# A nanobody against a viral TRAM domain

The target is a TRAM domain-containing protein from a viral metagenome, possibly one domain of a longer chain. The site is a patch of β-strands and their adjoining loops.

Target sequence: MKGDRIQVRAIRGKEGSIVSRLPDGKIVLFSKIDPLSANIKINDVVEGEIMYDTSKYIVLKPNTIISTTEPILLEGQLHLDADGSAFVNIEENSINEYRGAIEDGKKVRVEI

Starting nanobody: QVQLQESGGGLVAAGGSLRLSCAASGNTFGINIMGWYRQAPGKERELVASIDTGGSTYYADSVKGRFTISRDNAKNTVYLAMASLKPEDTAVYYCAAAEDPGFIDVRYFSEIVDYWGQGTQVTVSS

Predicted complex (target, then binder):
């Protein structure tokens, strides 16, 4: 609600914008009147104050930007082949949210 | 509610110019960001330009330097002056508008669009 302090993780939005989302999927926009908003990068954790809360979106005033190496969690389906090999089909939407922070050929660890 | 009415589309030769207009009517209080999208056949709709009531603008890279968005706040009307038109500019052009309490940068327009026009065809012949 307006006045509340929250933490959100920055992700890629439409047209390459930098946004976030609440657990219910509601979009979080970073306030244009705070110059700190221009420094936010994908995968940063941002702590801020809710300035405006509508049925469609939240506008957040950033207070602290934390550049983080926290794991990006991706979801997909594990496939096991008869020859002992395995791969994971990762959902495109989860990859697209972090495009810019994920590189092709990155070594990853899978947890089940 | 808000209605958006585009005008000014048509057929034009490559290198030519067109000026699109879009008038907002109805309950326009709080309509602070307006802009233009386009959709070519077989392609997704893309943001072309946006403008707020204070005159801040955003342009897609593909049109920067050739297109100019402007606005008459008293008439709730947005304009797109298109110059040096190319065949790849051929598309249906849609006017769009968003409510904003004054905190939202024009770059976020795609995230918050509330109202769409019917579209006007622009065709650029070689």
């Amino acid at each position: 609600m307006k006045g509340d302090r929250i933490q959100v993780r920055a992700i890629r939005g439409k047209e390459g914008s930098i946004v976030s989302r609440l657990p219910d999927g509601k979009i979080v926009l970073f306030s244009k009147i705070d110059p700190l908003s221009a420094n936010i990068k994908i995968n940063d954790v941002v702590e801020g104050e809710i300035m405006y809360d509508t049925s469609k979106y939240i506008v957040l005033k950033p207070n602290t930007i934390i550049s983080t190496t926290e794991p990006i969690l991706l979801e997909g389906q594990l496939h096991l082949d008869a020859d002992g090999s395995a791969f994971v089909n990762i959902e495109e939407n989860s990859i697209n949210e972090y495009r810019g922070a994920i590189e092709d050929g990155k070594k990853v660890r899978v947890e089940i | 509610q808000v209605q958006l009415q585009e005008s000014g589309g048509g057929l034009v030769a490559a290198g030519g110019s067109l000026r699109l207009s879009c008038a907002a009517s109805g309950n326009t209080f709080g309509i602070n960001i307006m802009g233009w999208y386009r959709q070519a056949p077989g392609k997704e709709r893309e943001l072309v330009a946006s403008i707020d009531t204070g005159g801040s603008t955003y342009y897609a890279d593909s049109v920067k330097g050739r297109f100019t968005i402007s606005r008459d706040n008293a008439k709730n009307t947005v304009y797109l002056a298109m110059a040096s038109l190319k065949p790849e500019d051929t598309a249906v052009y849609y006017c769009a508008a968003a409510e904003d309490p004054g905190f939202i940068d024009v770059r976020y327009f795609s995230e918050i669009v509330d109202y769409w026009g019917q579209g006007t065809q622009v065709t650029v012949s070689s």

Both chains are numbered sequentially, with no antibody scheme applied. All structures and all gains or losses in binding are computed predictions, untested by experiment.

The starting binder works mainly through CDR3. Its I104, Y108 and E111 surround target L29, its F103 pairs backbones with target K32, and its D114 forms a salt bridge to target K56. Framework L47 rests on target E15, while D52 of CDR2 forms a salt bridge to K32.

## CDR3 and the strand surface

Round 1 introduces E99P/Y108I/E111L in CDR3 and is far inferior to the start by the score. Binder Y108 and E111 ordinarily hydrogen-bond to the target backbone at I18 and K14, while E99 only grazes target Y57. Aliphatic side chains cannot make such bonds, but the variant has no reliable pose and no single substitution can be blamed.

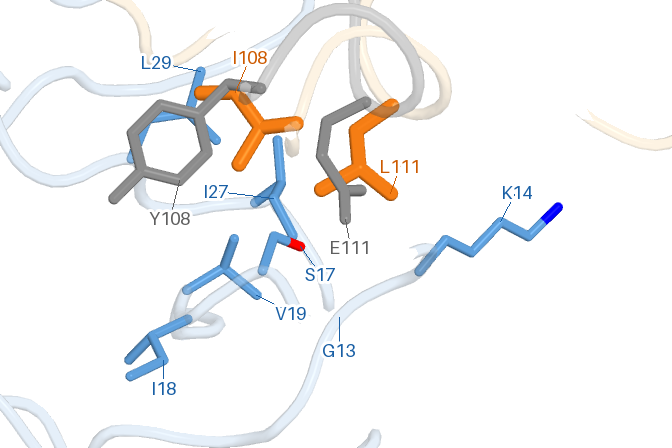
E111L and Y108I near target K14, I18 and L29, with old side chains gray, new ones orange and target residues blue. These views use one predicted model apiece and draw its polar contacts as dashes; a bond that most other predictions lack is treated as absent in the text.

Round 2, F103W/Y108R/S110T, also scores as far inferior to the start. It enlarges the ring lying on target I33 and M51, brings a charge toward target V19 and L29, and adds a branch beside target K14. Any of these might hurt, and the new contacts cannot be placed.

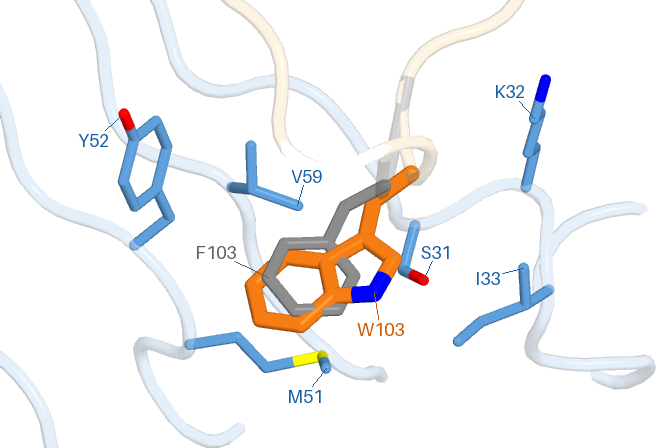
F103W beside target K32, I33 and M51.

In round 3, Y108Q alone is superior by the score and becomes the running best. Glutamine keeps the contact with target S17 and the bond to the I18 backbone, but gives up the ring's packing on V19 and L29. Binder E99 gains a backbone hydrogen bond to target Y57, so a small resettling of the loop may offset the loss.

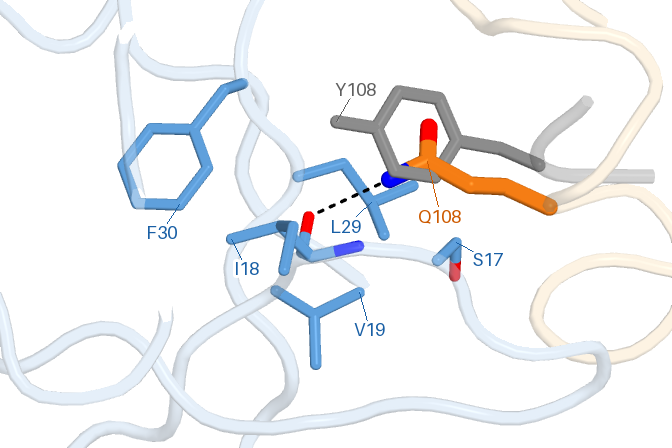
Y108Q against target S17, I18, V19 and L29.

## CDR3 and the flanking target loops

Round 4 tries P101F/G102D/I112E, which is far inferior by the score. In the running best, binder P101 lies on target Y52, G102 skims target K32 and I33, and I112 sits on target Y57. The variant cannot be docked with confidence. Replacing proline and glycine may reshape the loop, and glutamate is a poor substitute for a nonpolar contact.

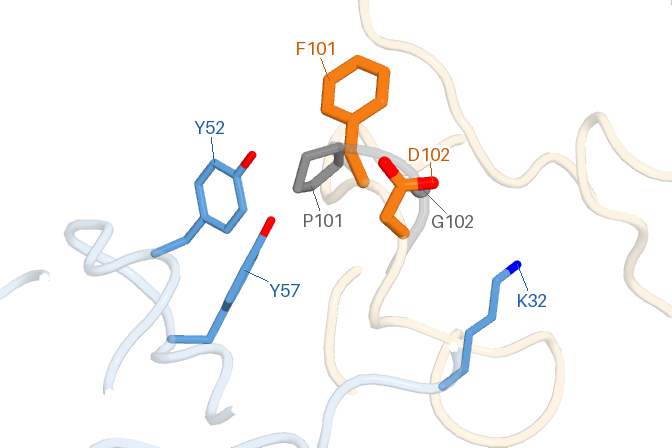
G102D and P101F, laid onto the earlier pose, near target K32, Y52 and Y57.

S110R, in round 5, is inferior by the score. The binder's serine touches target K14 and hydrogen-bonds to E15. Arginine could in principle pair with that glutamate, but no dependable pose emerges; its length, or its charge beside K14, may be the obstacle.

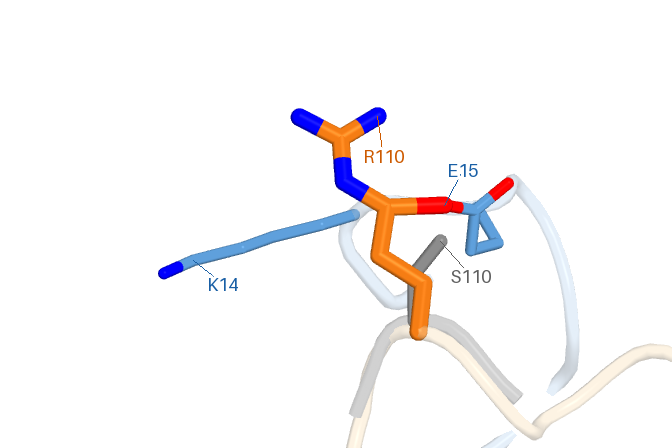
S110R next to target K14 and E15.

Round 6 combines G102S/S110D/D114N, and the score again rates the result inferior. Aspartate would put a negative charge near target E15, and asparagine removes the charge that pairs with target K56. Both are plausible costs, though the variant's placement is uncertain.

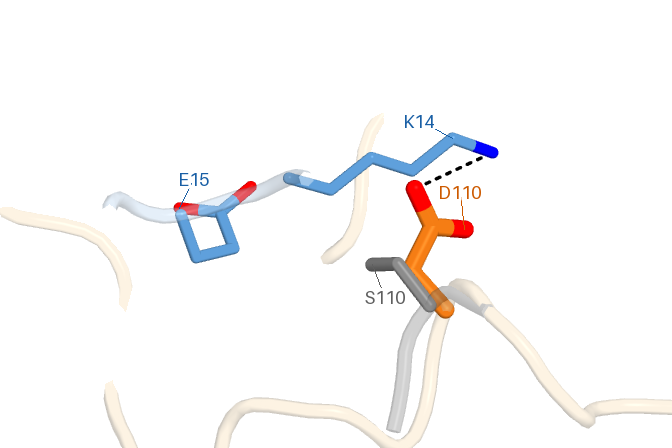
S110D with target K14 and E15.

With G102R/S110T/D114V, round 7 is far inferior by the score. Valine cannot keep the salt bridge to target K56, and arginine would bring bulk and like charge toward target K32. Without a trustworthy pose, these remain inferences.

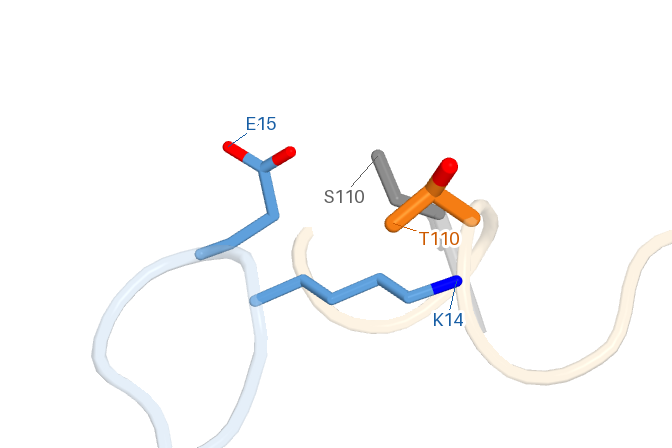
S110T alongside target K14 and E15.

Round 8 pairs F103W/S110M and is likewise far inferior. Binder F103 lies against target I33, M51 and Y52, where tryptophan may be too large, and methionine lacks the serine hydroxyl suited to target E15. The modelled complex is too uncertain to separate the two.

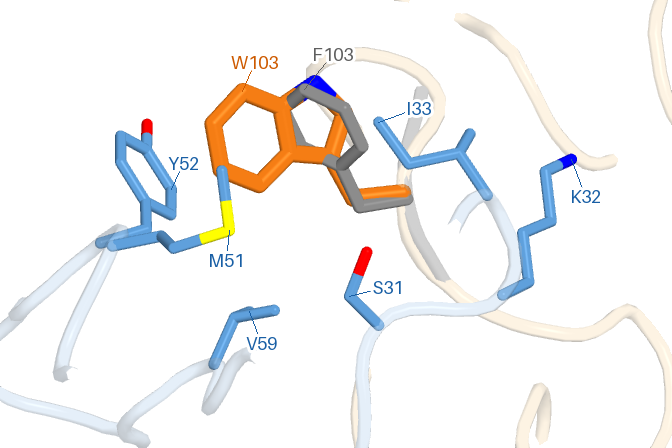
F103W among target I33, M51, Y52 and V59.

F103I, in round 9, is about level by the score, so the running best still carries only Y108Q. Isoleucine retains the backbone pairing with target K32 and the packing on I33, M51 and Y52, and also reaches V59. An aromatic ring appears dispensable here.

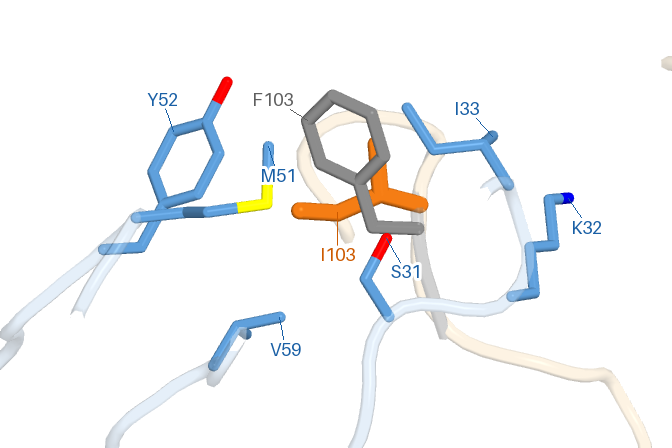
F103I near target K32, I33, Y52 and V59.

## Around target K14 and V19

Round 10 makes E111Y, which is far superior by the score and is carried forward. Like glutamate, tyrosine bonds to the backbone of target K14 and lies against K14, I27 and L29, but it also reaches V19. The likely advantage is covering a nonpolar patch with a ring instead of a charge while keeping the hydrogen bond. Elsewhere, CDR2 Y58 gains packing on target E15, while binder E99 loses its bond to Y57 and S110 its packing on K14.

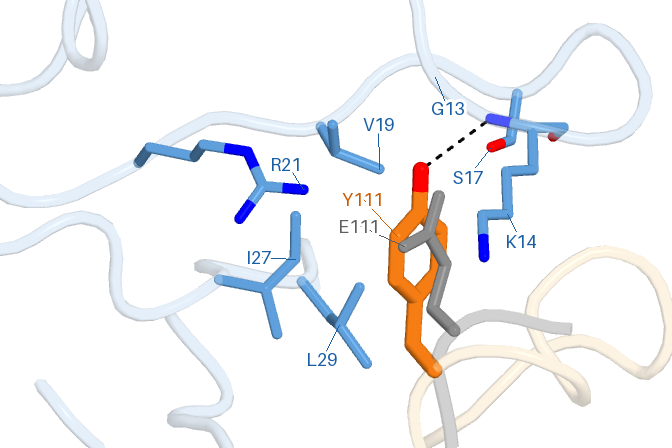
E111Y against target K14, V19, I27 and L29.

In round 11, R107K leaves the score essentially unchanged and is not kept. The CDR3 arginine only brushes target K14, E15 and G16. Lysine settles on target S17, while binder Q108 loses a contact with target L29 that comes and goes between models. The two effects may cancel.

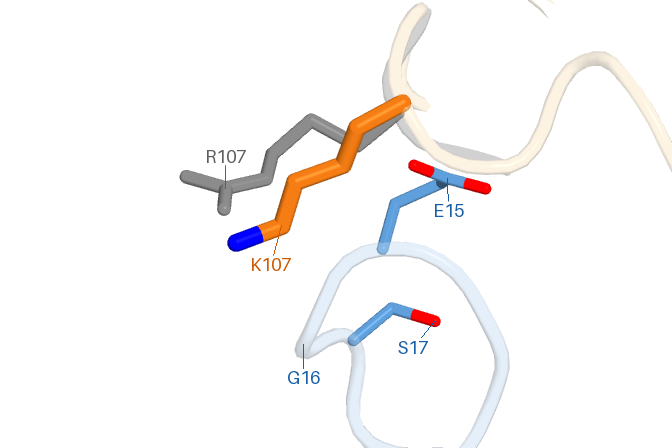
R107K beside target E15, G16 and S17.

Round 12, P101L/Y111I, comes out far inferior by the score. Isoleucine lacks the reach and hydroxyl that tyrosine offers the patch around target K14, and leucine removes the rigid proline resting on target Y52. No convincing pose shows which matters more.

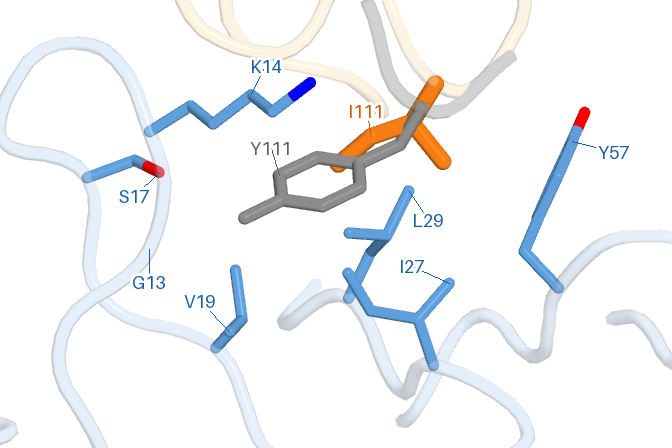
Y111I near target K14, V19, I27 and L29.

## Target Y52, Y57 and the neighbouring strands

Y58H/P101L/I112Y, in round 13, is far inferior by the score. Binder H58 preserves the hydrogen bond and packing with target E15, and Y112 still lies on target Y57. L101, however, loses proline's contact with target Y52, and binder F103 slips off target V59. That points toward P101L, shared with the previous round, although it is not tested alone.

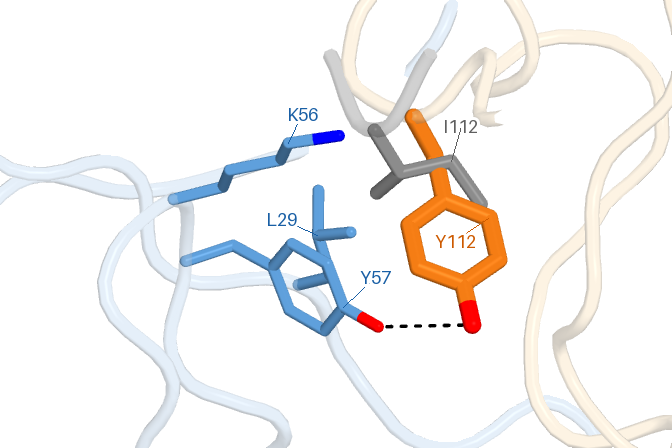
I112Y with target L29, K56 and Y57.

Round 14 brings F103S/F109L, which is superior by the score and becomes the running best. Serine keeps the backbone pairing with target K32 while shedding the ring's contacts with I33, M51, Y52 and V59. Binder position 109 has no persistent target contact before or after. The contacts do not explain the gain, and neither substitution can claim it alone.

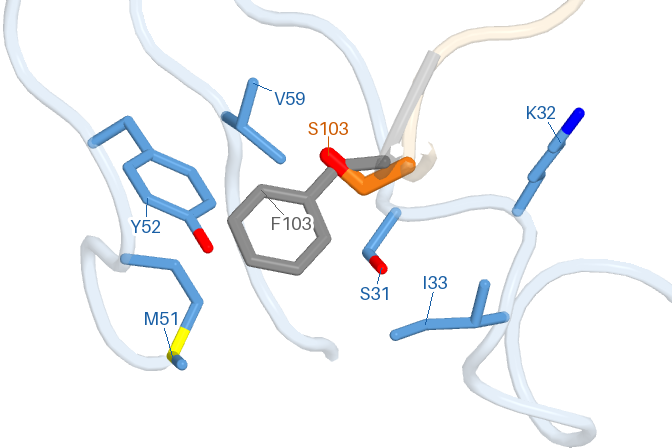
F103S beside target K32, I33, M51 and Y52.

Round 15 applies Y58H/Q108Y/I112M; the score finds it superior, and all three are kept. The restored binder Y108 covers target S17, V19 and L29 and bonds to the backbone at I18 and F30, where glutamine by now only touches S17. M112 adds target L29 to that position's contacts with Y57 and K56, and H58 holds target E15 as tyrosine does.

Binder R107 also gains a bond to the backbone of target G16, while D52 loses its salt bridge and I104 leaves target L29 and Y57. Given round 3, the preference at 108 may depend on its neighbours, or the other substitutions may supply the gain.

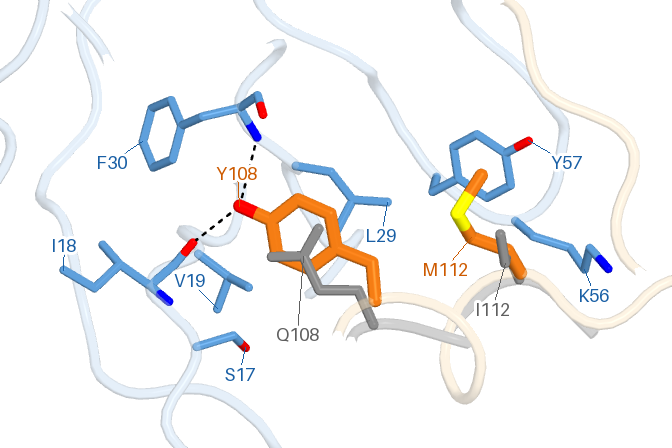
Q108Y and I112M against target S17, V19, L29, F30 and Y57.

In round 16, E99L/I104W/Y111I is far inferior by the score. Binder E99 hardly meets target Y57, but tryptophan may crowd the spot where I104 touches target V59, and isoleucine again removes the tyrosine spanning target K14 to L29. The new contacts cannot be assigned reliably.

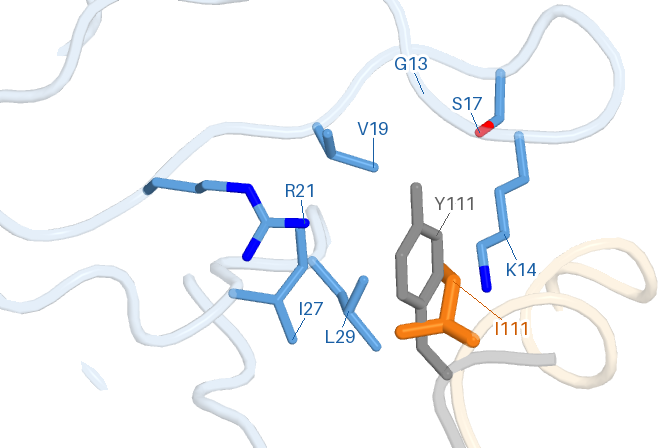
Y111I, laid onto the earlier pose, near target K14, V19, I27 and L29.

Round 17 tests E99I/M112Q, and the score rates it far inferior. Glutamine would put a polar amide where methionine lies on target L29 and Y57, while isoleucine at 99 might disturb the base of CDR3. With no settled pose, either explanation is tentative.

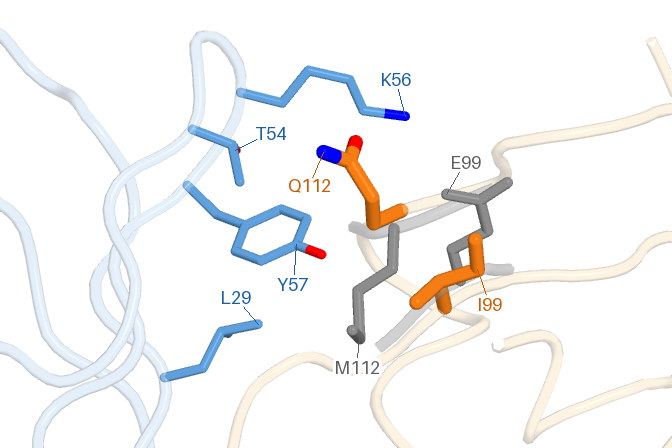
M112Q and E99I, laid onto the earlier pose, near target L29, K56 and Y57.

## The interface as a whole

The overall best is the design from round 15, carrying Y58H/F103S/F109L/E111Y/I112M, with position 108 back at tyrosine. It is far superior to the start by the score, and its interface is predicted with confidence.

Final nanobody: QVQLQESGGGLVAAGGSLRLSCAASGNTFGINIMGWYRQAPGKERELVASIDTGGSTHYADSVKGRFTISRDNAKNTVYLAMASLKPEDTAVYYCAAAEDPGSIDVRYLSYMVDYWGQGTQVTVSS

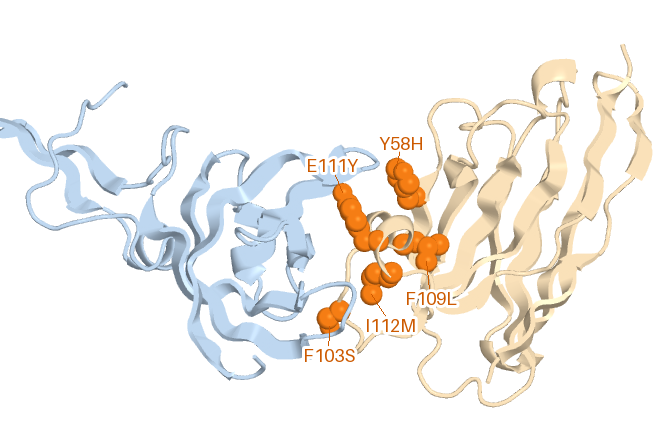
The whole final complex, target pale blue and binder pale orange, with side chains that differ from the start as orange spheres.

The predictions favor a CDR3 that covers target V19, I27 and L29 with uncharged side chains while hydrogen-bonding to exposed backbone. Tyrosine at binder 111 is the clearest case, the only large gain traced to one substitution. Position 108 suits a neutral hydrogen-bonding residue, tyrosine or glutamine according to context, and methionine at 112 bridges target L29 and Y57. At 103, the backbone pairing with target K32 seems to matter more than a large side chain.

Around this core, the favored binder keeps P101 on target Y52, I104 on V59, D114 against K56, and L47 and H58 on E15, along with G102 and a small serine at 110. The predictions argue against arginine at 110. They also disfavor tryptophan at 103, isoleucine at 111, glutamate or glutamine at 112, and replacing E99, P101, G102 or D114, though that evidence comes only from combined substitutions.